Student: A tryptophan sits in a loop amid the helices of this site on bacterial L-fucose mutarotase. The binder is an 83-residue miniprotein.

The target sequence is MQQYALTLDLKDDPQLIVEYEHYHQQVWPEVLAAIRHVGVLEMKIFRTGNRMFMLMETSDDYDPQRAAEYFQSDAKSQQWEKLMDKFQQRIVGAPADVKWVAMDCCFQLSGQ

The starting binder is MKLEVEEKIGEDENGKKFKYYIIKGEGFELDLKFPSSRLEYLPIDQVVTYDREKELFEVITENADEIIFTLDELIEYLEELLQ

The two are predicted to dock like this:
């Protein structure tokens, strides 16, 4: 099992934040299926203000590059991503084709 | 298909009133009270979002293309799409 931590912002508009969270009360089944297809076993998204943090647990053979390619080829995932653009704010300095920015683990208690 | 438009008044979480629309036809209803509604008719797998302040509508097509409409343009688009 692999673990990934990622961050992304929302546009700092209370109404858009409410709408973003509304969509996540019932994510489209096809999007959920695509996420599971690429080897994601669990995904949680946390928010404070307009800052978000995603924690993913994946299968051992999960590959971020192959997952990105799958989502790019999946029509429902692309529709979902276009919809999410309405709410999301890209991280300053992120590559142009990247929304969720991977985070480095800078401390782990159990490894002490 | 011929569509009818109902104008409605909703209220946001702060008690501010806002205008929204329900677009109806035979076997078809699009309720724009929420920020977007998803059309799941075959062959019309479209997503419609509504910007309350600008009174503009965005359609995200099944190929993830984006089209921005006024209300009248949206109705014309949907009537052609739903034939």
């Amino acid at each position: 099992m692999q673990q990934y931590a990622l961050t992304l912002d929302l546009k700092d508009d209370p109404q858009l934040i409410v709408e973003y969270e509304h969509y996540h009360q019932q994510v489209w089944p096809e999007v959920l299926a695509a996420i599971r297809h690429v080897g994601v076993l669990e995904m949680k998204i946390f928010r404070t203000g307009n800052r978000m943090f995603m924690l993913m647990e994946t299968s051992d053979d999960y590959d971020p590059q192959r997952a990105a390619e799958y989502f790019q080829s999946d029509a429902k995932s692309q529709q979902w991503e276009k919809l999410m653009d309405k709410f999301q704010q890209r991280i300053v300095g992120a590559p142009a084709d990247v929304k969720w920015v991977a985070m480095d683990c800078c401390f782990q208690l159990s490894g002490q | 298909m011929k569509l009818e438009v109902e104008e409605k008044i909703g209220e946001d979480e702060n008690g501010k009133k806002f205008k929204y629309y329900i677009i109806k036809g035979e076997g078809f209803e699009l309720d724009l009270k929420f920020p977007s509604s998803r059309l799941e008719y075959l062959p019309i797998d479209q997503v419609v979002t509504y910007d309350r302040e600008k009174e503009l509508f965005e359609v995200i097509t099944e190929n993830a293309d984006e089209i921005i409409f006024t209300l009248d343009e949206l109705i014309e688009y949907l009537e052609e799409l739903l034939q």

How do they meet?

Tutor: That tryptophan, the target's W28, lies against the binder's R38 and V47. Binder residues 34 to 36 meet the target's H22 and Y23, while I60, T61, A64 and E66 lie along the target helix carrying Q79 and K82. All structures here are computed, and each gain or loss in binding is a model's assessment of the interface, not a measurement.

Student: Does D45Y strengthen the binder's hold on the target?

Tutor: No, predicted binding gets far weaker. D45, on the binder's fifth strand, forms a salt bridge with the target's K76 and a backbone hydrogen bond to Q79. With tyrosine, the model cannot place the binder reliably, perhaps because a bulky neutral ring cannot replace that compact charge. D45 stays.

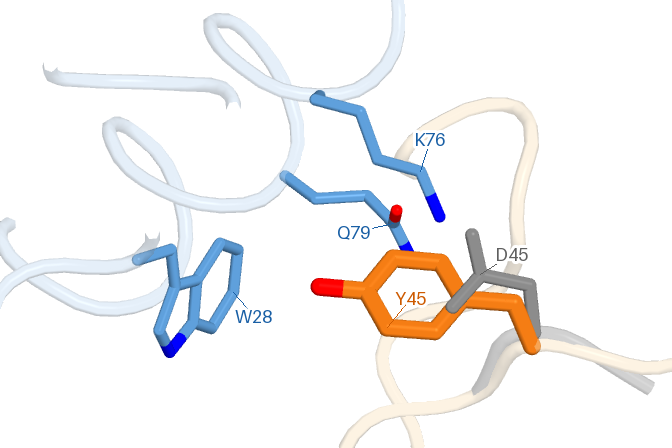
D45Y beside the target's W28, K76 and Q79, with the old side chain gray, the new one orange and target residues blue. Only one of the repeated predictions is pictured each time, with dashes for its possible hydrogen bonds; the text goes by what most predictions agree on, which may be fewer bonds.

Student: Does R38Y make the binder stickier?

Tutor: No, it is predicted to be less sticky. R38, on the fourth strand, rests against the target's W28 and K76 and pairs with the negative E30. Tyrosine would remove the repulsion from K76 but also that salt bridge, and the variant's position on the target becomes uncertain. R38 stays.

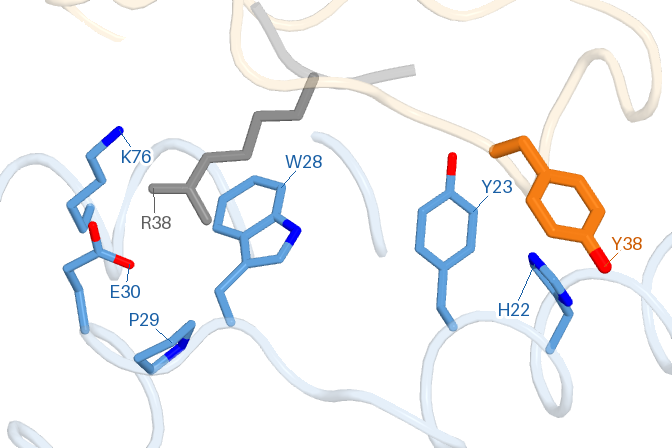
R38Y, laid onto the earlier design's pose, near the target's W28, E30 and K76.

Student: Is the P35R version a better binder than the working design?

Tutor: Yes, the model rates it better. Proline in this binder loop touches the target's H22, whereas arginine lies against E19 and forms a salt bridge with it. A long positive side chain seems to suit that acidic spot. P35R enters the working design.

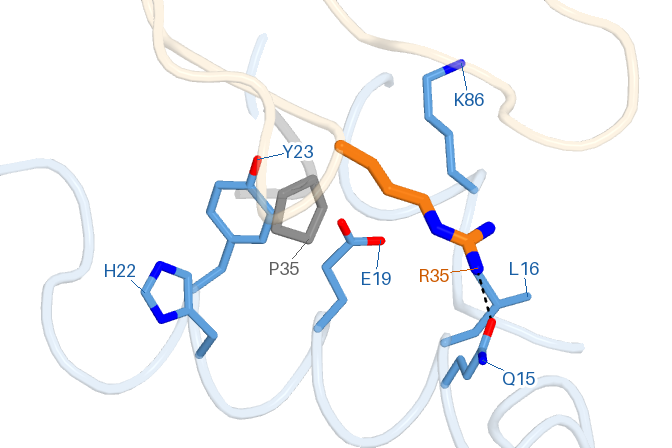
P35R with the target's L16, E19 and H22.

Student: Is binding preserved in the S36A variant?

Tutor: Preserved and greatly improved, in the prediction. On the fourth strand, alanine gives up serine's side-chain hydrogen bond to the target's Y23 but keeps the backbone bond and the packing. The binder's R35 also reaches the target's L16. Burying a hydroxyl costs it its contact with water, so a small nonpolar group may settle here more easily. S36A is carried forward.

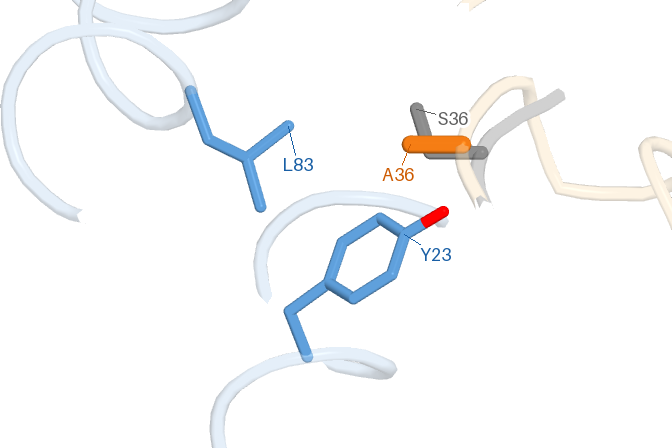
S36A next to the target's Y23 and L83.

Student: Does F34Y/I44S damage the interface?

Tutor: Yes, binding likely suffers badly. In the working design, the loop residue F34 lies against the target's E19 and H22, with a backbone hydrogen bond to Y23, and tyrosine keeps all of this. Position 44, on the fifth strand, has no lasting target contact before or after. The contacts don't explain the loss, and neither change can be singled out. Both are dropped.

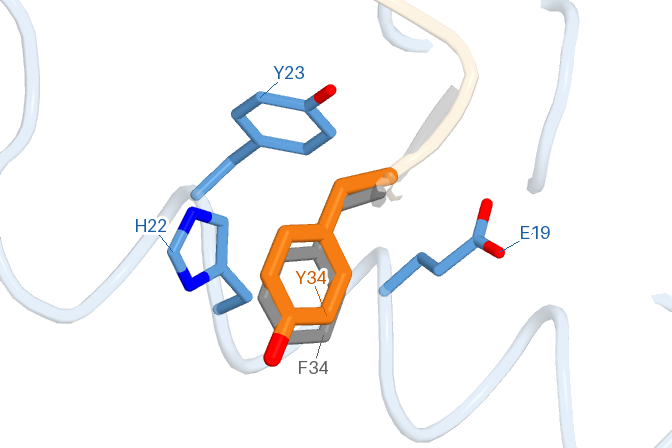
F34Y with the target's E19, H22 and Y23.

Student: Does F34K strengthen the binder's grip?

Tutor: No, the computed grip is much weaker. Lysine touches the target's H22 and hydrogen-bonds to it, but the packing on E19 and the backbone bond to Y23 disappear. A flexible charged chain probably cannot stand in for a flat ring. F34 remains.

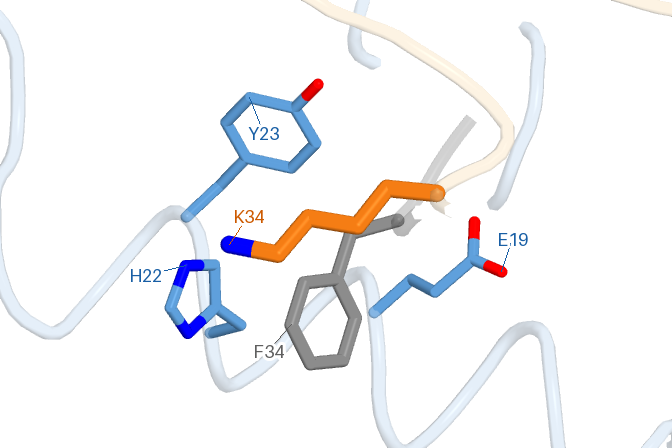
F34K facing the target's E19, H22 and Y23.

Student: Does D12M make it stickier?

Tutor: No, it is predicted to be about equally sticky. Aspartate on the binder's first strand only grazes the target's Q15, and so does methionine, which may be why removing the charge matters little. The working design is unchanged.

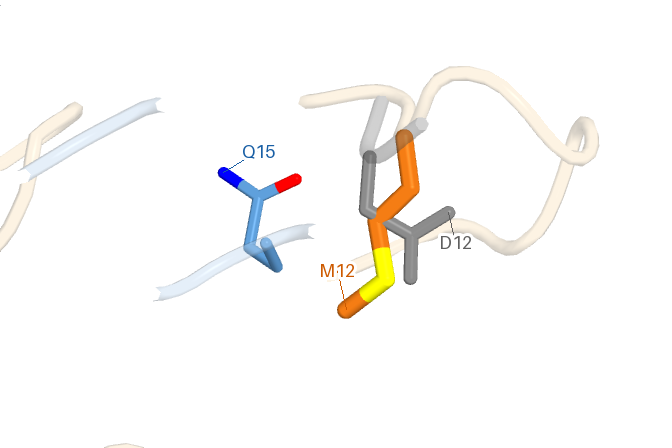
D12M near the target's Q15.

Student: Does F34A give a better binder than the working design?

Tutor: No, a far poorer one in the model. Alanine just brushes the target's E19, losing the contacts with H22 and Y23, and the binder's R52 loses its salt bridge to E19. A methyl group seems too small to seat this loop, so F34 is kept.

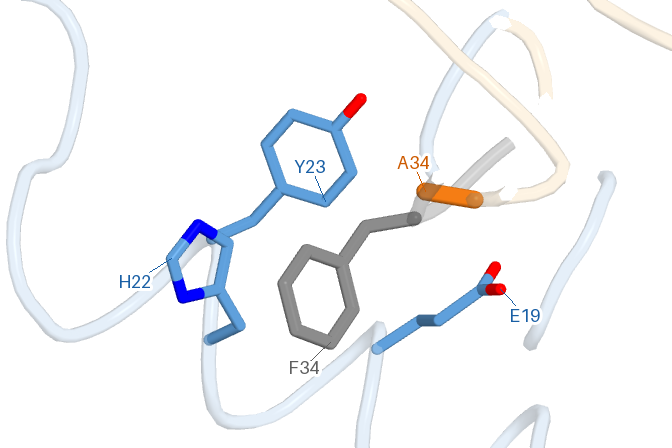
F34A opposite the target's E19, H22 and Y23.

Student: Does binding survive R35K?

Tutor: It is sharply reduced, the model predicts. Lysine still touches the target's L16, but a backbone hydrogen bond to E19 replaces the salt bridge and packing there. The neighboring F34 also loses its backbone bond to the target's Y23. Charge alone seems insufficient without arginine's reach and broad tip. R35 stays.

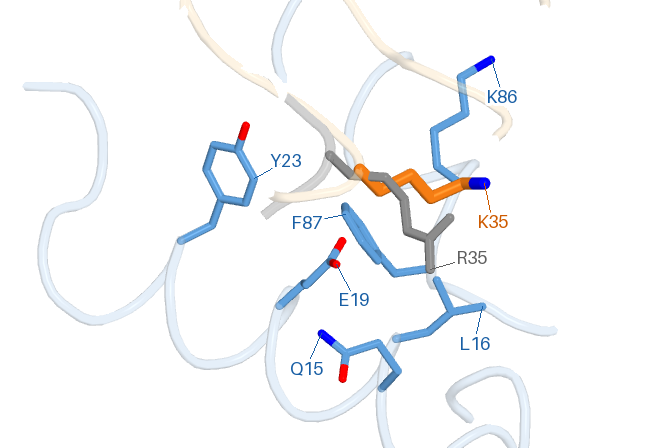
R35K with the target's L16, E19 and Y23.

Student: Does R38N harm the interface?

Tutor: Yes, binding likely suffers greatly. Asparagine still meets the target's W28 but loses the contact with K76 and the salt bridge to E30. Since tyrosine also fares worse, pairing with E30 plausibly outweighs arginine's repulsion from K76. R38 is retained.

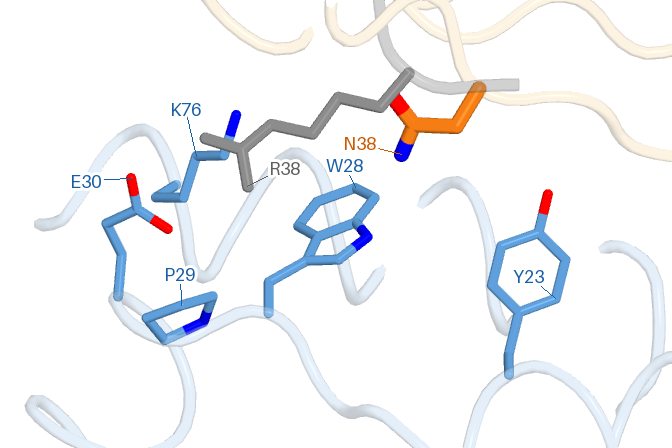
R38N beside the target's W28, E30 and K76.

Student: Does D12E tighten the hold on the target?

Tutor: No, predicted binding stays roughly where it was. The longer glutamate rests against the target's Q15, which aspartate only skims, but extra contact at this edge apparently adds little. The change is not adopted.

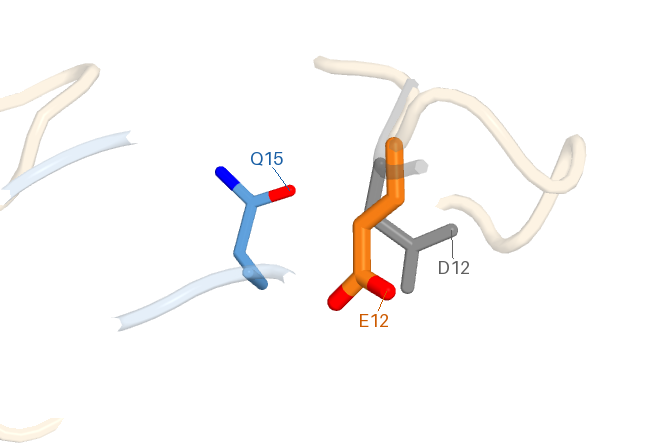
D12E alongside the target's Q15.

Student: Is the binder stickier with A36L?

Tutor: No, it is expected to be far less sticky. Alanine sits against the target's Y23 and bonds to it through the backbone, while leucine leaves the model without a dependable arrangement. With alanine also ahead of serine, this looks like a tight space for a small nonpolar residue. A36 stays.

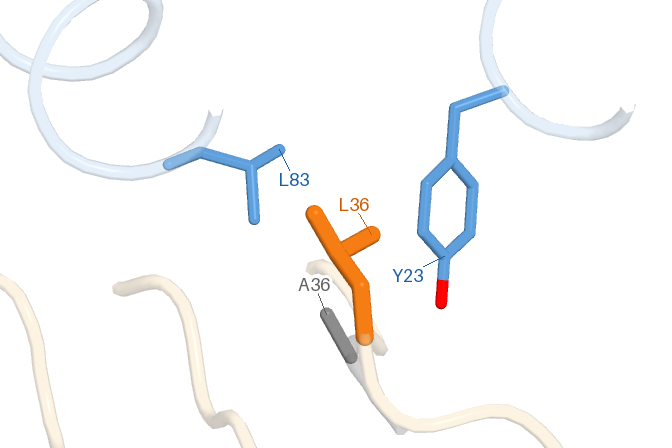
A36L by the target's Y23 and L83.

Student: Does the E13Q version bind better than the working design?

Tutor: No, it is predicted to bind much worse. E13, in a binder loop, lies against the target's V18, whereas glutamine only brushes P14, Q15 and V18. The charge is gone and the contact looser, but this hardly explains so large a drop. E13 is kept.

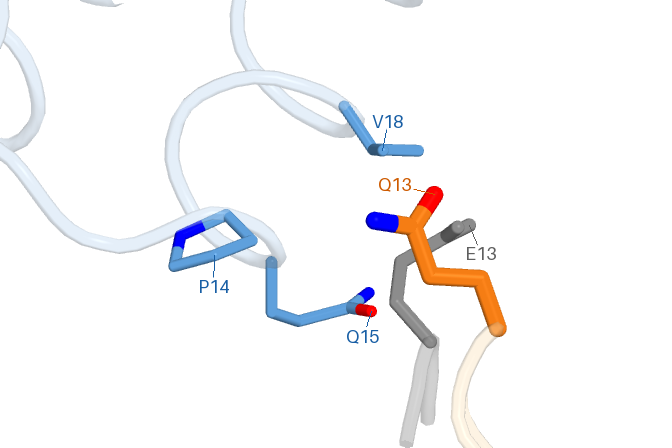
E13Q near the target's P14, Q15 and V18.

Student: Is binding preserved with R52E?

Tutor: No, modelled binding is reduced. From another binder loop, R52 forms a salt bridge with the target's E19. Glutamate makes no stable contact, as might be expected of a negative charge facing another. R52 stays.

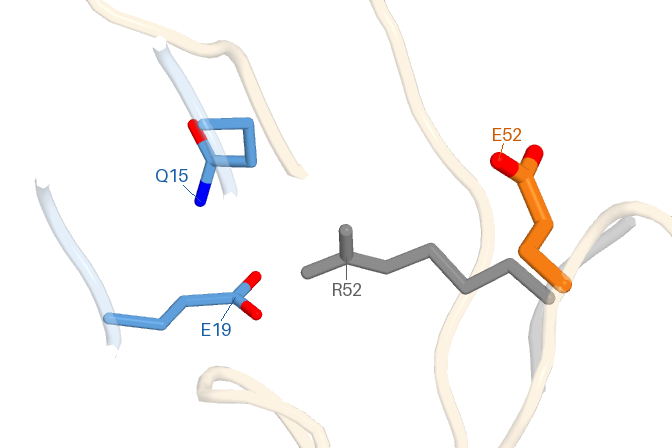
R52E with the target's Q15 and E19.

Student: Does D12M/E58P damage the interface?

Tutor: No, it likely benefits binding. Where D12 grazes the target's Q15, methionine now lies against both P14 and Q15. On the sixth strand, proline gives up E58's salt bridge with the target's K86 and hardly touches it. Elsewhere, the binder's F18, F34 and R35 gain packing on the target's Q15, Y23 and F87, respectively.

D12M alone makes little difference, so the gain seems to need E58P, by itself or in combination. Proline may shift the strand and let the binder settle closer. Both changes join the working design.

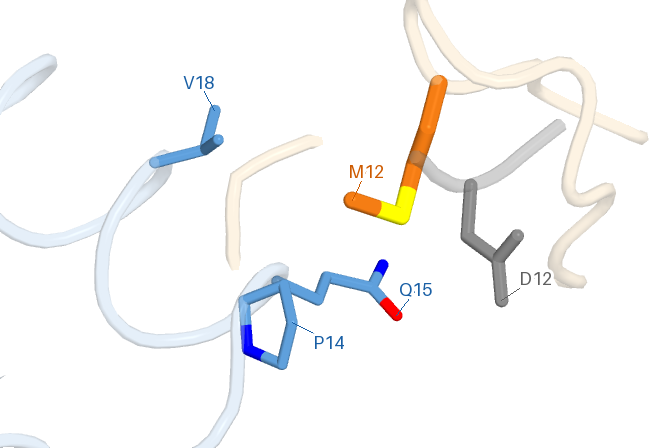
D12M with the target's P14, Q15 and V18.

Student: Does F34L strengthen binding?

Tutor: No, predicted binding is far weaker. Leucine keeps the contact with the target's H22 and the backbone bond to Y23, but not the ring's packing on E19 and Y23. The binder's M12 and F18 also lose their contacts with P14 and Q15, respectively. Being hydrophobic is apparently not enough, and F34 stays.

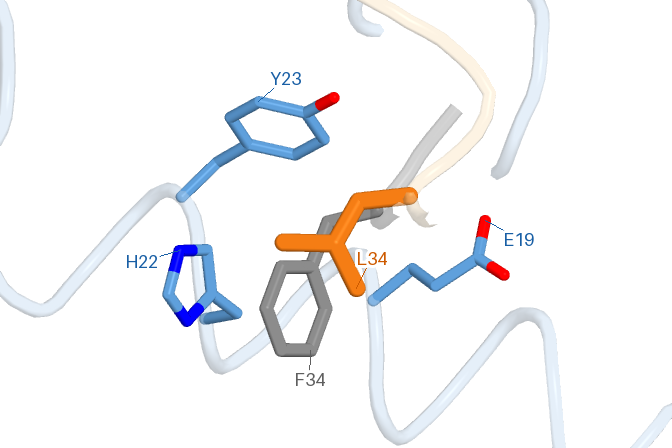
F34L against the target's E19, H22 and Y23.

Student: Which design comes out best overall?

Tutor: The one carrying D12M/P35R/S36A/E58P. It is predicted to bind far better than the start, and the model is confident about its interface.

Its sequence is MKLEVEEKIGEMENGKKFKYYIIKGEGFELDLKFRASRLEYLPIDQVVTYDREKELFPVITENADEIIFTLDELIEYLEELLQ

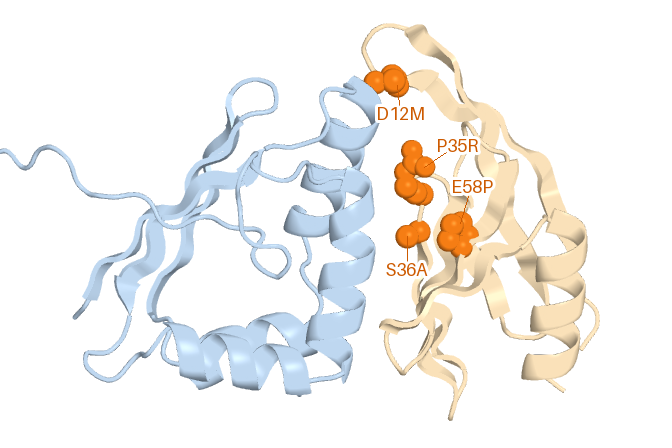
The whole final complex, with the target pale blue, the binder pale orange and the side chains that differ from the start as orange spheres.

Student: What does this target want from a binder?

Tutor: Against the target's E19, H22 and Y23, the predictions favor phenylalanine at binder position 34, arginine at 35 and a small alanine at 36, with R52 also pairing with E19. Around the target's W28, they favor R38 reaching E30 and D45 pairing with K76. The binder's V47 on W28, and I60, T61 and A64 around Q79, extend the interface, though no step tests them. Position 12 tolerates several side chains, and methionine there helps when accompanied by proline at 58.

The predictions argue against bulk at binder position 36, a nonaromatic residue at 34, lysine at 35, glutamine at 13 and removing the charges at 38, 45 or 52. Not every polar contact needs saving, since the steps that remove those of S36 and E58 both improve predicted binding.